# Substitutions in a minibinder designed against HB1

The target is the DNA-binding protein HB1 from Actinomycetes.

Target sequence: MSVNRTELIAAIADRSGLSKSDADKAIAALQEVLVDSLSKGEAVKITGLLSVERTERAARKGRNPRTGDEIEIPAGYGVKISAGSNLKKAVSNK

Starting binder sequence: SEFLRRAGEAAQAAAEEYARENGLVVLMVDVGLNEEGNLLIDIVYADENDLSDIRIVPLEFDFGHQ

All structures and changes in binding described here are computed predictions, not measurements.

## Trial 1: I56F/P58Y

Binder Ile56 and Pro58, in strand 3, have no assignable contacts because the starting design cannot be placed reliably on the target. I56F/P58Y is a far better predicted binder and becomes the incumbent, the basis for further substitutions.

Phe56 rests on target Ile73 and Pro74. Tyr58 lies against target Arg57, Ile73, Gly76 and Gly78, hydrogen-bonds to the Pro74 backbone, and pairs its own backbone with Val79. Proline lacks an amide hydrogen, so its removal probably helps strand pairing while the rings bury nonpolar surface, although neither substitution is tested alone.

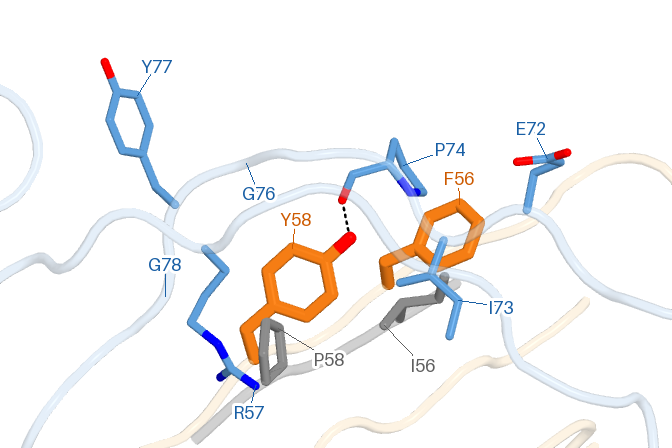
I56F/P58Y near target Arg57, Ile73 and Pro74, with old side chains gray, new ones orange and target residues blue. Here and below, any dashes link polar atoms that lie close in one sampled model; the text counts only contacts that most of the models share.

## Trial 2: M28V/D42Q

Binder Met28, in strand 1, contacts target Gly62, Ile71 and Ile73, while Asp42, in strand 2, forms salt bridges with target Arg57 and Arg60. The variant comes out behind in the prediction.

Val28 touches target Pro65 instead, and Gln42 offers only a hydrogen bond to target Arg60. The salt bridges of binder Asp30 and Asp36 are not both available to compensate: Asp30 loses target Arg60, and position 36, a glutamate, loses target Lys80. Reduced reach and lost charge may both contribute.

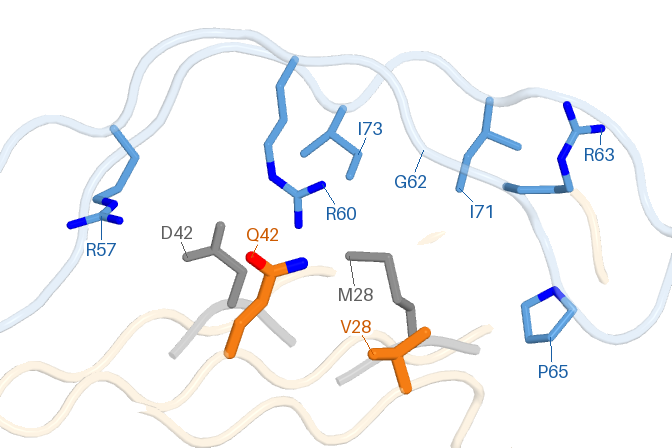
M28V/D42Q with target Arg57, Arg60, Pro65, Ile71 and Ile73.

## Trial 3: I41V/L51E

Binder Ile41, in strand 2, only grazes target Arg57, and Leu51, in a binder loop, makes no lasting contact. The pair is predicted to be advantageous and is carried forward.

Val41 and Glu51 remain equally peripheral, but binder Leu59 gains a backbone hydrogen bond to target Arg57. Direct contacts at the substituted positions do not explain the gain.

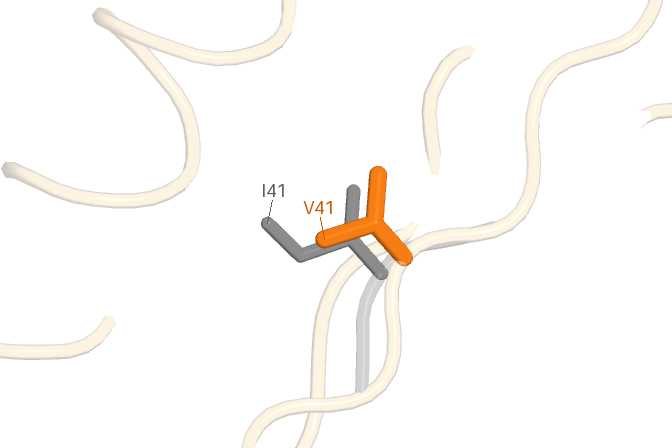
I41V, with no target residue close enough to be drawn.

## Trial 4: Y58W/F61L

In strand 3, binder Tyr58 sits against target Arg57, Ile73 and Gly76, and Phe61 against target Ile81. This variant is predicted to bind much more weakly.

Trp58 keeps its strand pairing and reaches target Tyr77 but loses the bond to Pro74, while Leu61 still meets target Ile81. Binder Leu40 and Leu59 disengage from target Arg57, and Glu36 from target Lys80. The indole may be too bulky, or leucine may cover Ile81 less well.

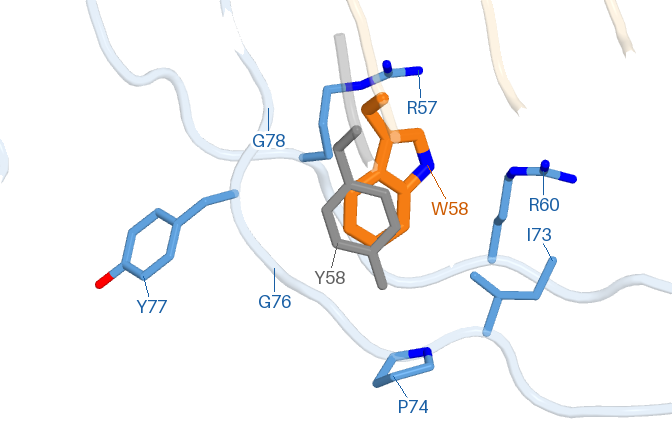
Y58W among target Arg57, Ile73, Gly76 and Tyr77.

## Trial 5: R5E/E51P

Neither binder Arg5, in the helix, nor loop residue Glu51 touches the target consistently. The substitutions are predicted to be tolerated, with essentially no change, and the incumbent stays. The new residues also lack steady contacts, which probably explains why such drastic chemistry matters so little.

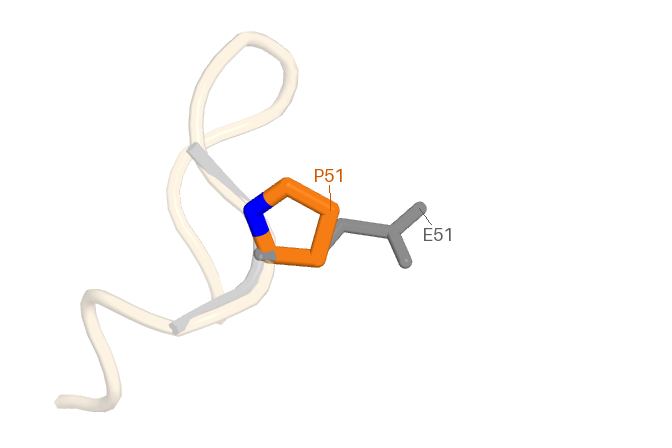
E51P, with no target residue near enough to appear.

## Trial 6: V41Q/E60T

Binder Val41 brushes target Arg57. Glu60, in strand 3, pairs with the backbone of target Val79 and Ile81 and forms a salt bridge with Lys80. The variant is a poorer predicted binder.

Gln41 stays marginal. Thr60 preserves the pairing and hydrogen-bonds to target Arg57, but target Lys80 loses its bridges to binder positions 60 and 36. The added hydrogen bond apparently does not replace the charge.

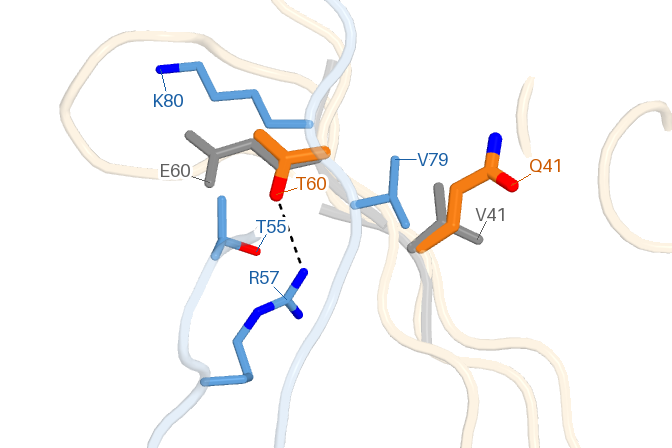
V41Q/E60T beside target Arg57, Val79 and Lys80.

## Trial 7: F56Y/L59H

Binder Phe56 covers target Ile73 and Pro74, and Leu59 makes a backbone hydrogen bond to target Arg57. The pair is predicted to be severely damaging, and no reliable binding arrangement remains. Added polarity may disturb the nonpolar contact or the binder's strand 3, but there are no contacts to confirm either idea.

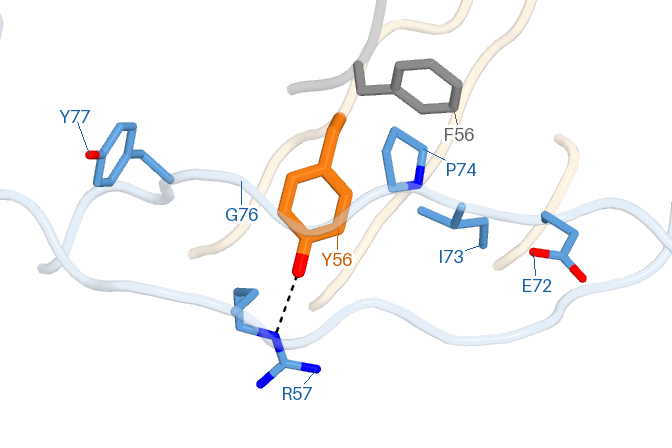
F56Y with target Arg57, Ile73 and Pro74.

## Trial 8: D30W/D62Y

Binder Asp30, in strand 1, forms an ion pair with target Arg60. Asp62, in strand 3, bonds to the backbone of target Ile81 and Ala83 and touches Ser82. The variant comes out far behind in the prediction.

Trp30 leans on target Arg60, Tyr62 retains the aspartate's contacts, and binder Glu36 loses its salt bridge. Removing two acids beside a basic surface is a likely cause.

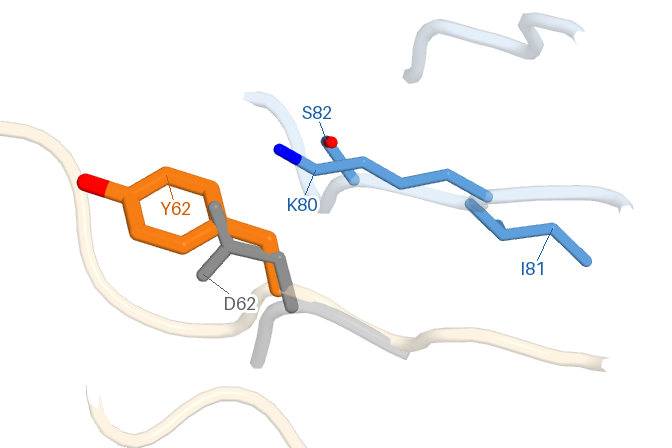
D62Y alongside target Lys80, Ile81 and Ser82.

## Trial 9: D42E/D62E

These substitutions lengthen binder Asp42, which bridges target Arg57 and Arg60, and Asp62, which adjoins target Ser82. The result is a much poorer predicted binder.

Glu42 bridges only target Arg60, whereas Glu62 adds a salt bridge to target Lys80 and a hydrogen bond to Ser82. Binder Tyr58 loses target Pro74 and Gly76. Since charge is conserved, side-chain geometry seems to matter at one or both sites.

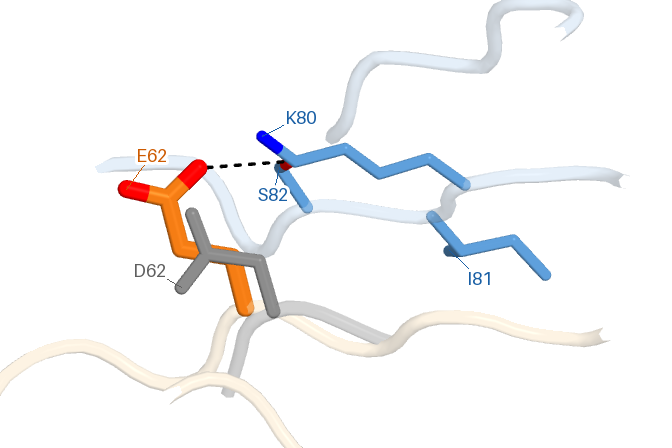
D62E with target Lys80, Ile81 and Ser82.

## Trial 10: Y18F/L40V

Binder Tyr18, in the helix, has no persistent target contact, and Leu40, in strand 2, rests against target Arg57. The variant is predicted to bind more weakly.

Neither new residue engages the target. The binder shifts, and despite some new contacts, its Met28 and Phe56 both leave target Ile73. Valine may be too short to support Arg57, though an effect of Y18F on the fold is possible.

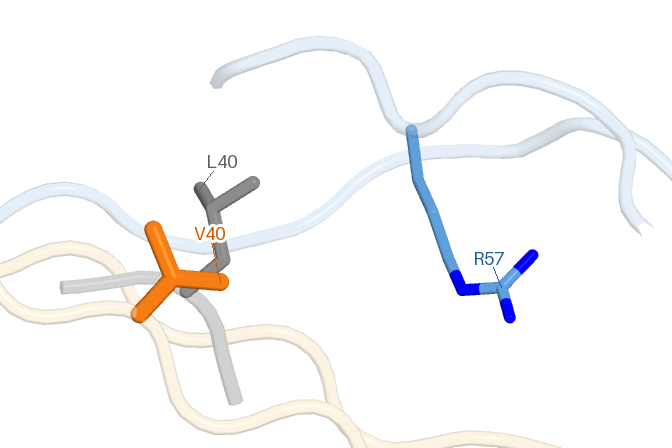
L40V and target Arg57.

## Trial 11: L40T/F56H

Binder Leu40 contacts target Arg57, and Phe56 contacts target Ile73 and Pro74. Making both more polar is predicted to be strongly damaging.

Thr40 loses its contact, and His56 keeps only target Ile73. The binder moves, bringing its Glu51 to target Asn64 and Arg66 but separating its Asp30 from target Arg60. Both trials 10 and 11 shorten residue 40 and shift the binder, suggesting that leucine helps hold it in place.

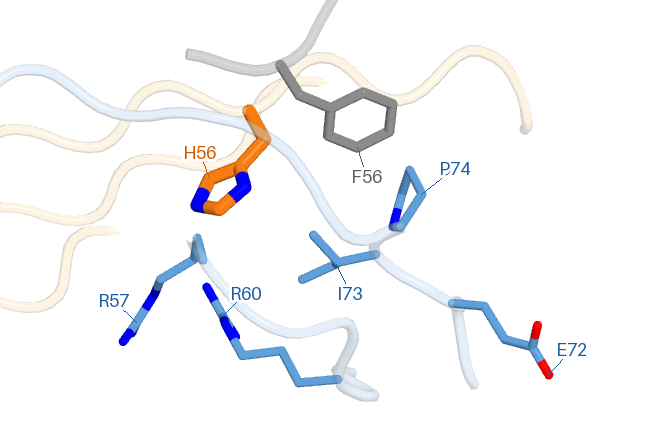
F56H near target Arg57, Ile73 and Pro74.

## Trial 12: L59F/D62P

Binder Leu59 and Asp62 make backbone hydrogen bonds, the former to target Arg57 and the latter to target Ile81 and Ala83. The variant falls far behind in the prediction and cannot be placed with confidence. Proline cannot donate a backbone hydrogen bond and probably interrupts the pairing, though the larger Phe59 could also interfere.

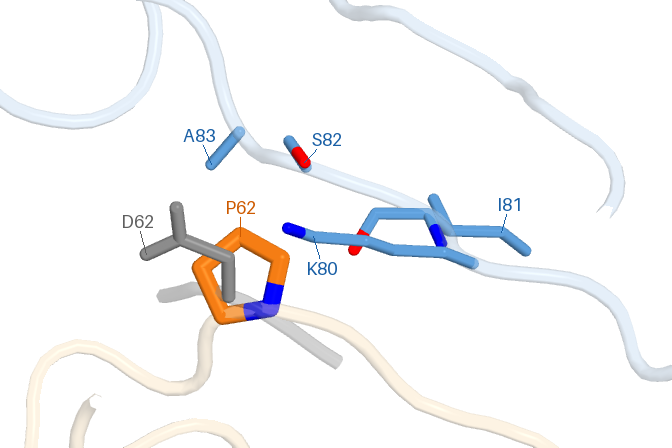
D62P, overlaid on the incumbent's pose, with target Lys80 to Ala83.

## Trial 13: L40V/E60R

Binder Leu40 supports target Arg57, and Glu60 balances the charge of target Lys80. The variant is a far poorer predicted binder, with no dependable model of its interface. L40V accompanies a smaller loss in trial 10, so repulsion between Arg60 of the binder and Lys80 of the target plausibly adds to the damage.

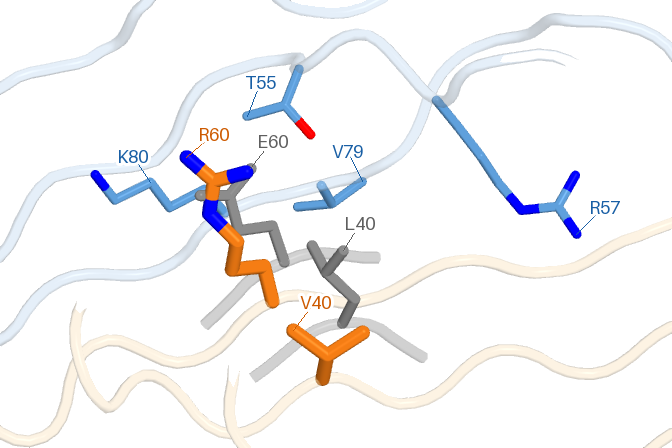
L40V/E60R with target Arg57, Val79 and Lys80.

## Trial 14: M28E/D30E

Binder Met28 spans target Gly62, Arg63, Ile71 and Ile73, and Asp30 bridges target Arg60. The variant is predicted to bind far more weakly.

Glu28 touches only target Pro65, and Glu30 has no stable partner. Extra negative charge appears unhelpful, even against a basic target, when it displaces nonpolar packing and an existing ion pair is lost.

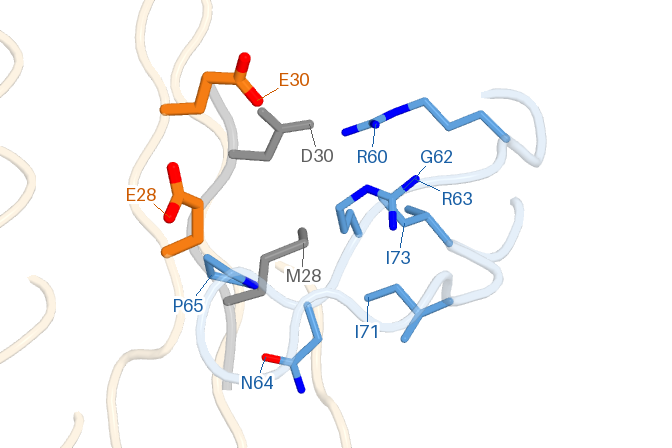
M28E/D30E near target Arg60, Pro65, Ile71 and Ile73.

## Trial 15: I54K/Y58F

Binder Ile54, in strand 3, makes no regular target contact. Tyr58 lies on target Arg57, Ile73 and Gly76 and hydrogen-bonds to the Pro74 backbone. The variant is predicted to bind more tightly and becomes the incumbent.

Phe58 retains the packing and strand pairing without the hydroxyl's bond. Lys54 reaches target Ile71, which binder Met28 releases, and binder Val44 gains target Ile71 and Ile73. This repacking may explain the gain, but neither substitution is isolated.

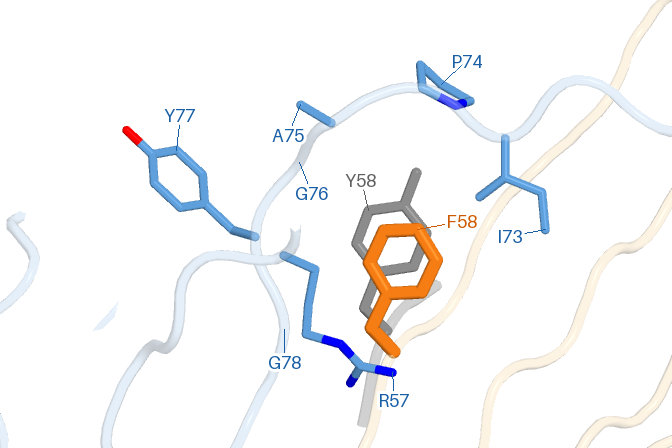
Y58F among target Arg57, Ile73, Pro74 and Gly76.

## Trial 16: F56R/E60H

Binder Phe56 sits on target Ile73 and Pro74, and Glu60 bridges target Lys80. Replacing both is predicted to be highly damaging.

Arg56 keeps those contacts and hydrogen-bonds to the backbone of target Ala58 and Pro74, but approaches the positive charge of target Arg60. His60 maintains strand pairing, while target Lys80 loses its salt bridges. Poorer charge matching probably outweighs the new bonds.

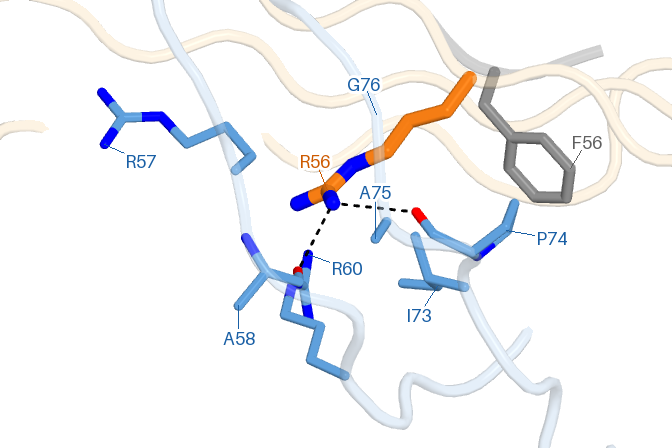
F56R with target Ala58, Arg60, Ile73 and Pro74.

## Trial 17: F56E/D62E

Binder Phe56 contacts target Ile73 and Pro74, and Asp62 runs beside target Ile81 to Ala83. The variant comes out far behind in the prediction.

Glu56 bridges target Arg57 and Arg60 but leaves Pro74, and Glu62 again bridges target Lys80. Binder Asp30 loses its ion pair, and Met28 loses target Gly62 and Arg63. The new bridges seem a poor exchange for the lost contacts. D62E, shared with trial 9, may also carry a cost.

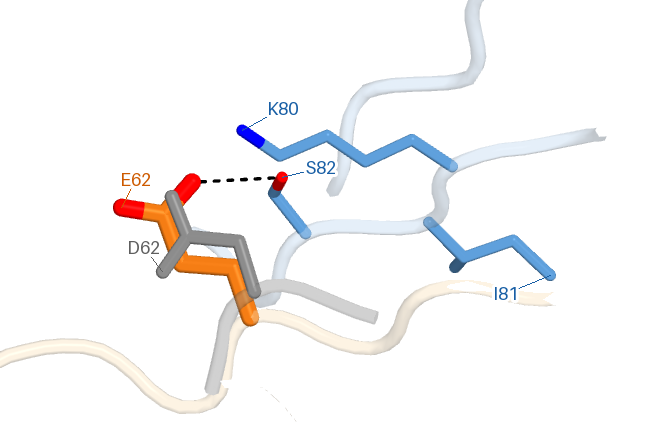
D62E beside target Lys80, Ile81 and Ser82.

## Trial 18: L27F/E60K

Binder Leu27, in strand 1, skims target Asn64, Pro65 and Ile71, while Glu60 pairs with target Lys80. This variant is a poorer predicted binder.

Phe27 settles against target Asn64 and Ile71, but binder Met28 and Val44 lose target Ile73. Lys60 keeps the backbone bonds without the salt bridge. Every variant replacing Glu60 fares worse, which suggests that its charge matters, although each carries a second substitution.

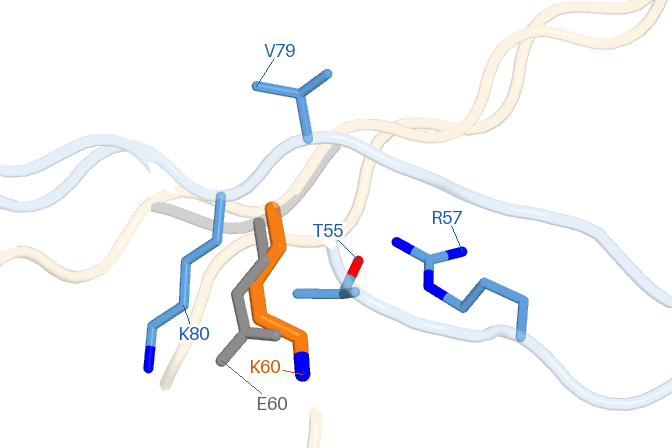
E60K near target Arg57, Val79 and Lys80.

## Trial 19: E36D/F58Y

Binder Glu36 reaches from a loop to target Lys80, and Phe58 rests on target Arg57, Ile73 and Gly76. The variant comes out about level in the prediction and is not adopted.

Asp36 loses the salt bridge, while Tyr58 restores the bond to target Pro74 and touches Gly78. Either these interactions are minor or their effects cancel.

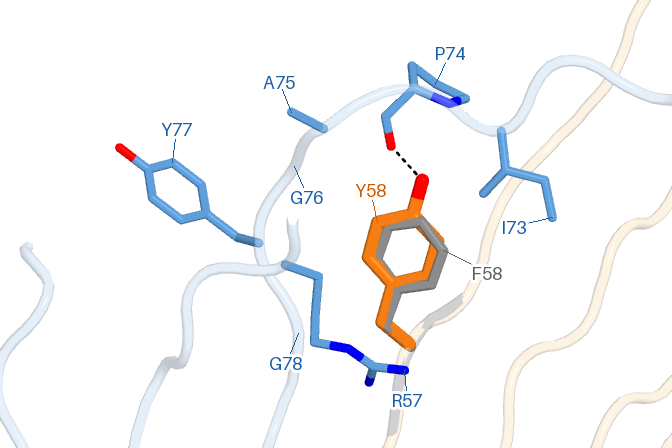
F58Y with target Arg57, Ile73, Pro74 and Gly78.

## What the predictions favor

The best design is that of trial 15. It carries I41V/L51E/I54K/I56F/P58F and is a far better predicted binder than the start, with a confidently modelled interface.

Final binder sequence: SEFLRRAGEAAQAAAEEYARENGLVVLMVDVGLNEEGNLLVDIVYADENDESDKRFVFLEFDFGHQ

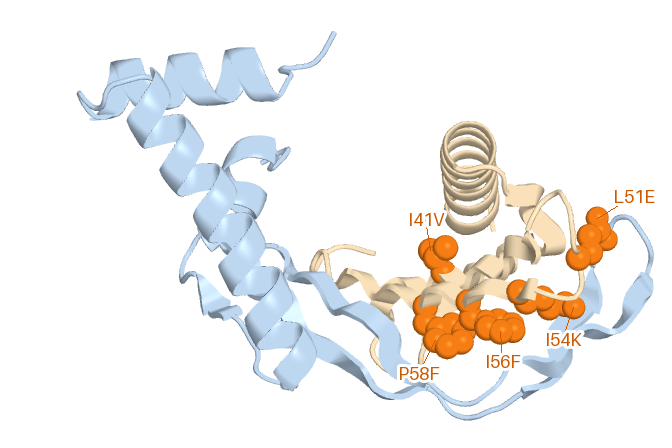
The final complex, with the target pale blue, the binder pale orange and side chains that differ from the start as orange spheres.

The predictions favor a binder strand whose positions 58, 60 and 62 pair with the backbone of target Val79, Ile81 and Ala83. Along it, they favor phenylalanine at 56 over target Ile73 and Pro74, phenylalanine or tyrosine at 58, and phenylalanine at 61 against target Ile81. Binder Met28, Val44 and Lys54 extend the packing around target Ile71 and Ile73, and Leu40 supplies the reach to meet target Arg57.

Acids are favored at specific sites: binder Asp30 and Asp42 at target Arg60, with Asp42 also reaching Arg57, binder Glu60 at target Lys80, and aspartate at binder position 62. Because substitutions come in pairs, these individual preferences are inferences. The predictions disfavor proline in the pairing strand, polar replacements at binder positions 28 and 56, shorter side chains at 28 and 40, neutral or basic residues at 60, and lengthening the interface aspartates. An added hydrogen bond or salt bridge does not by itself make a better predicted binder.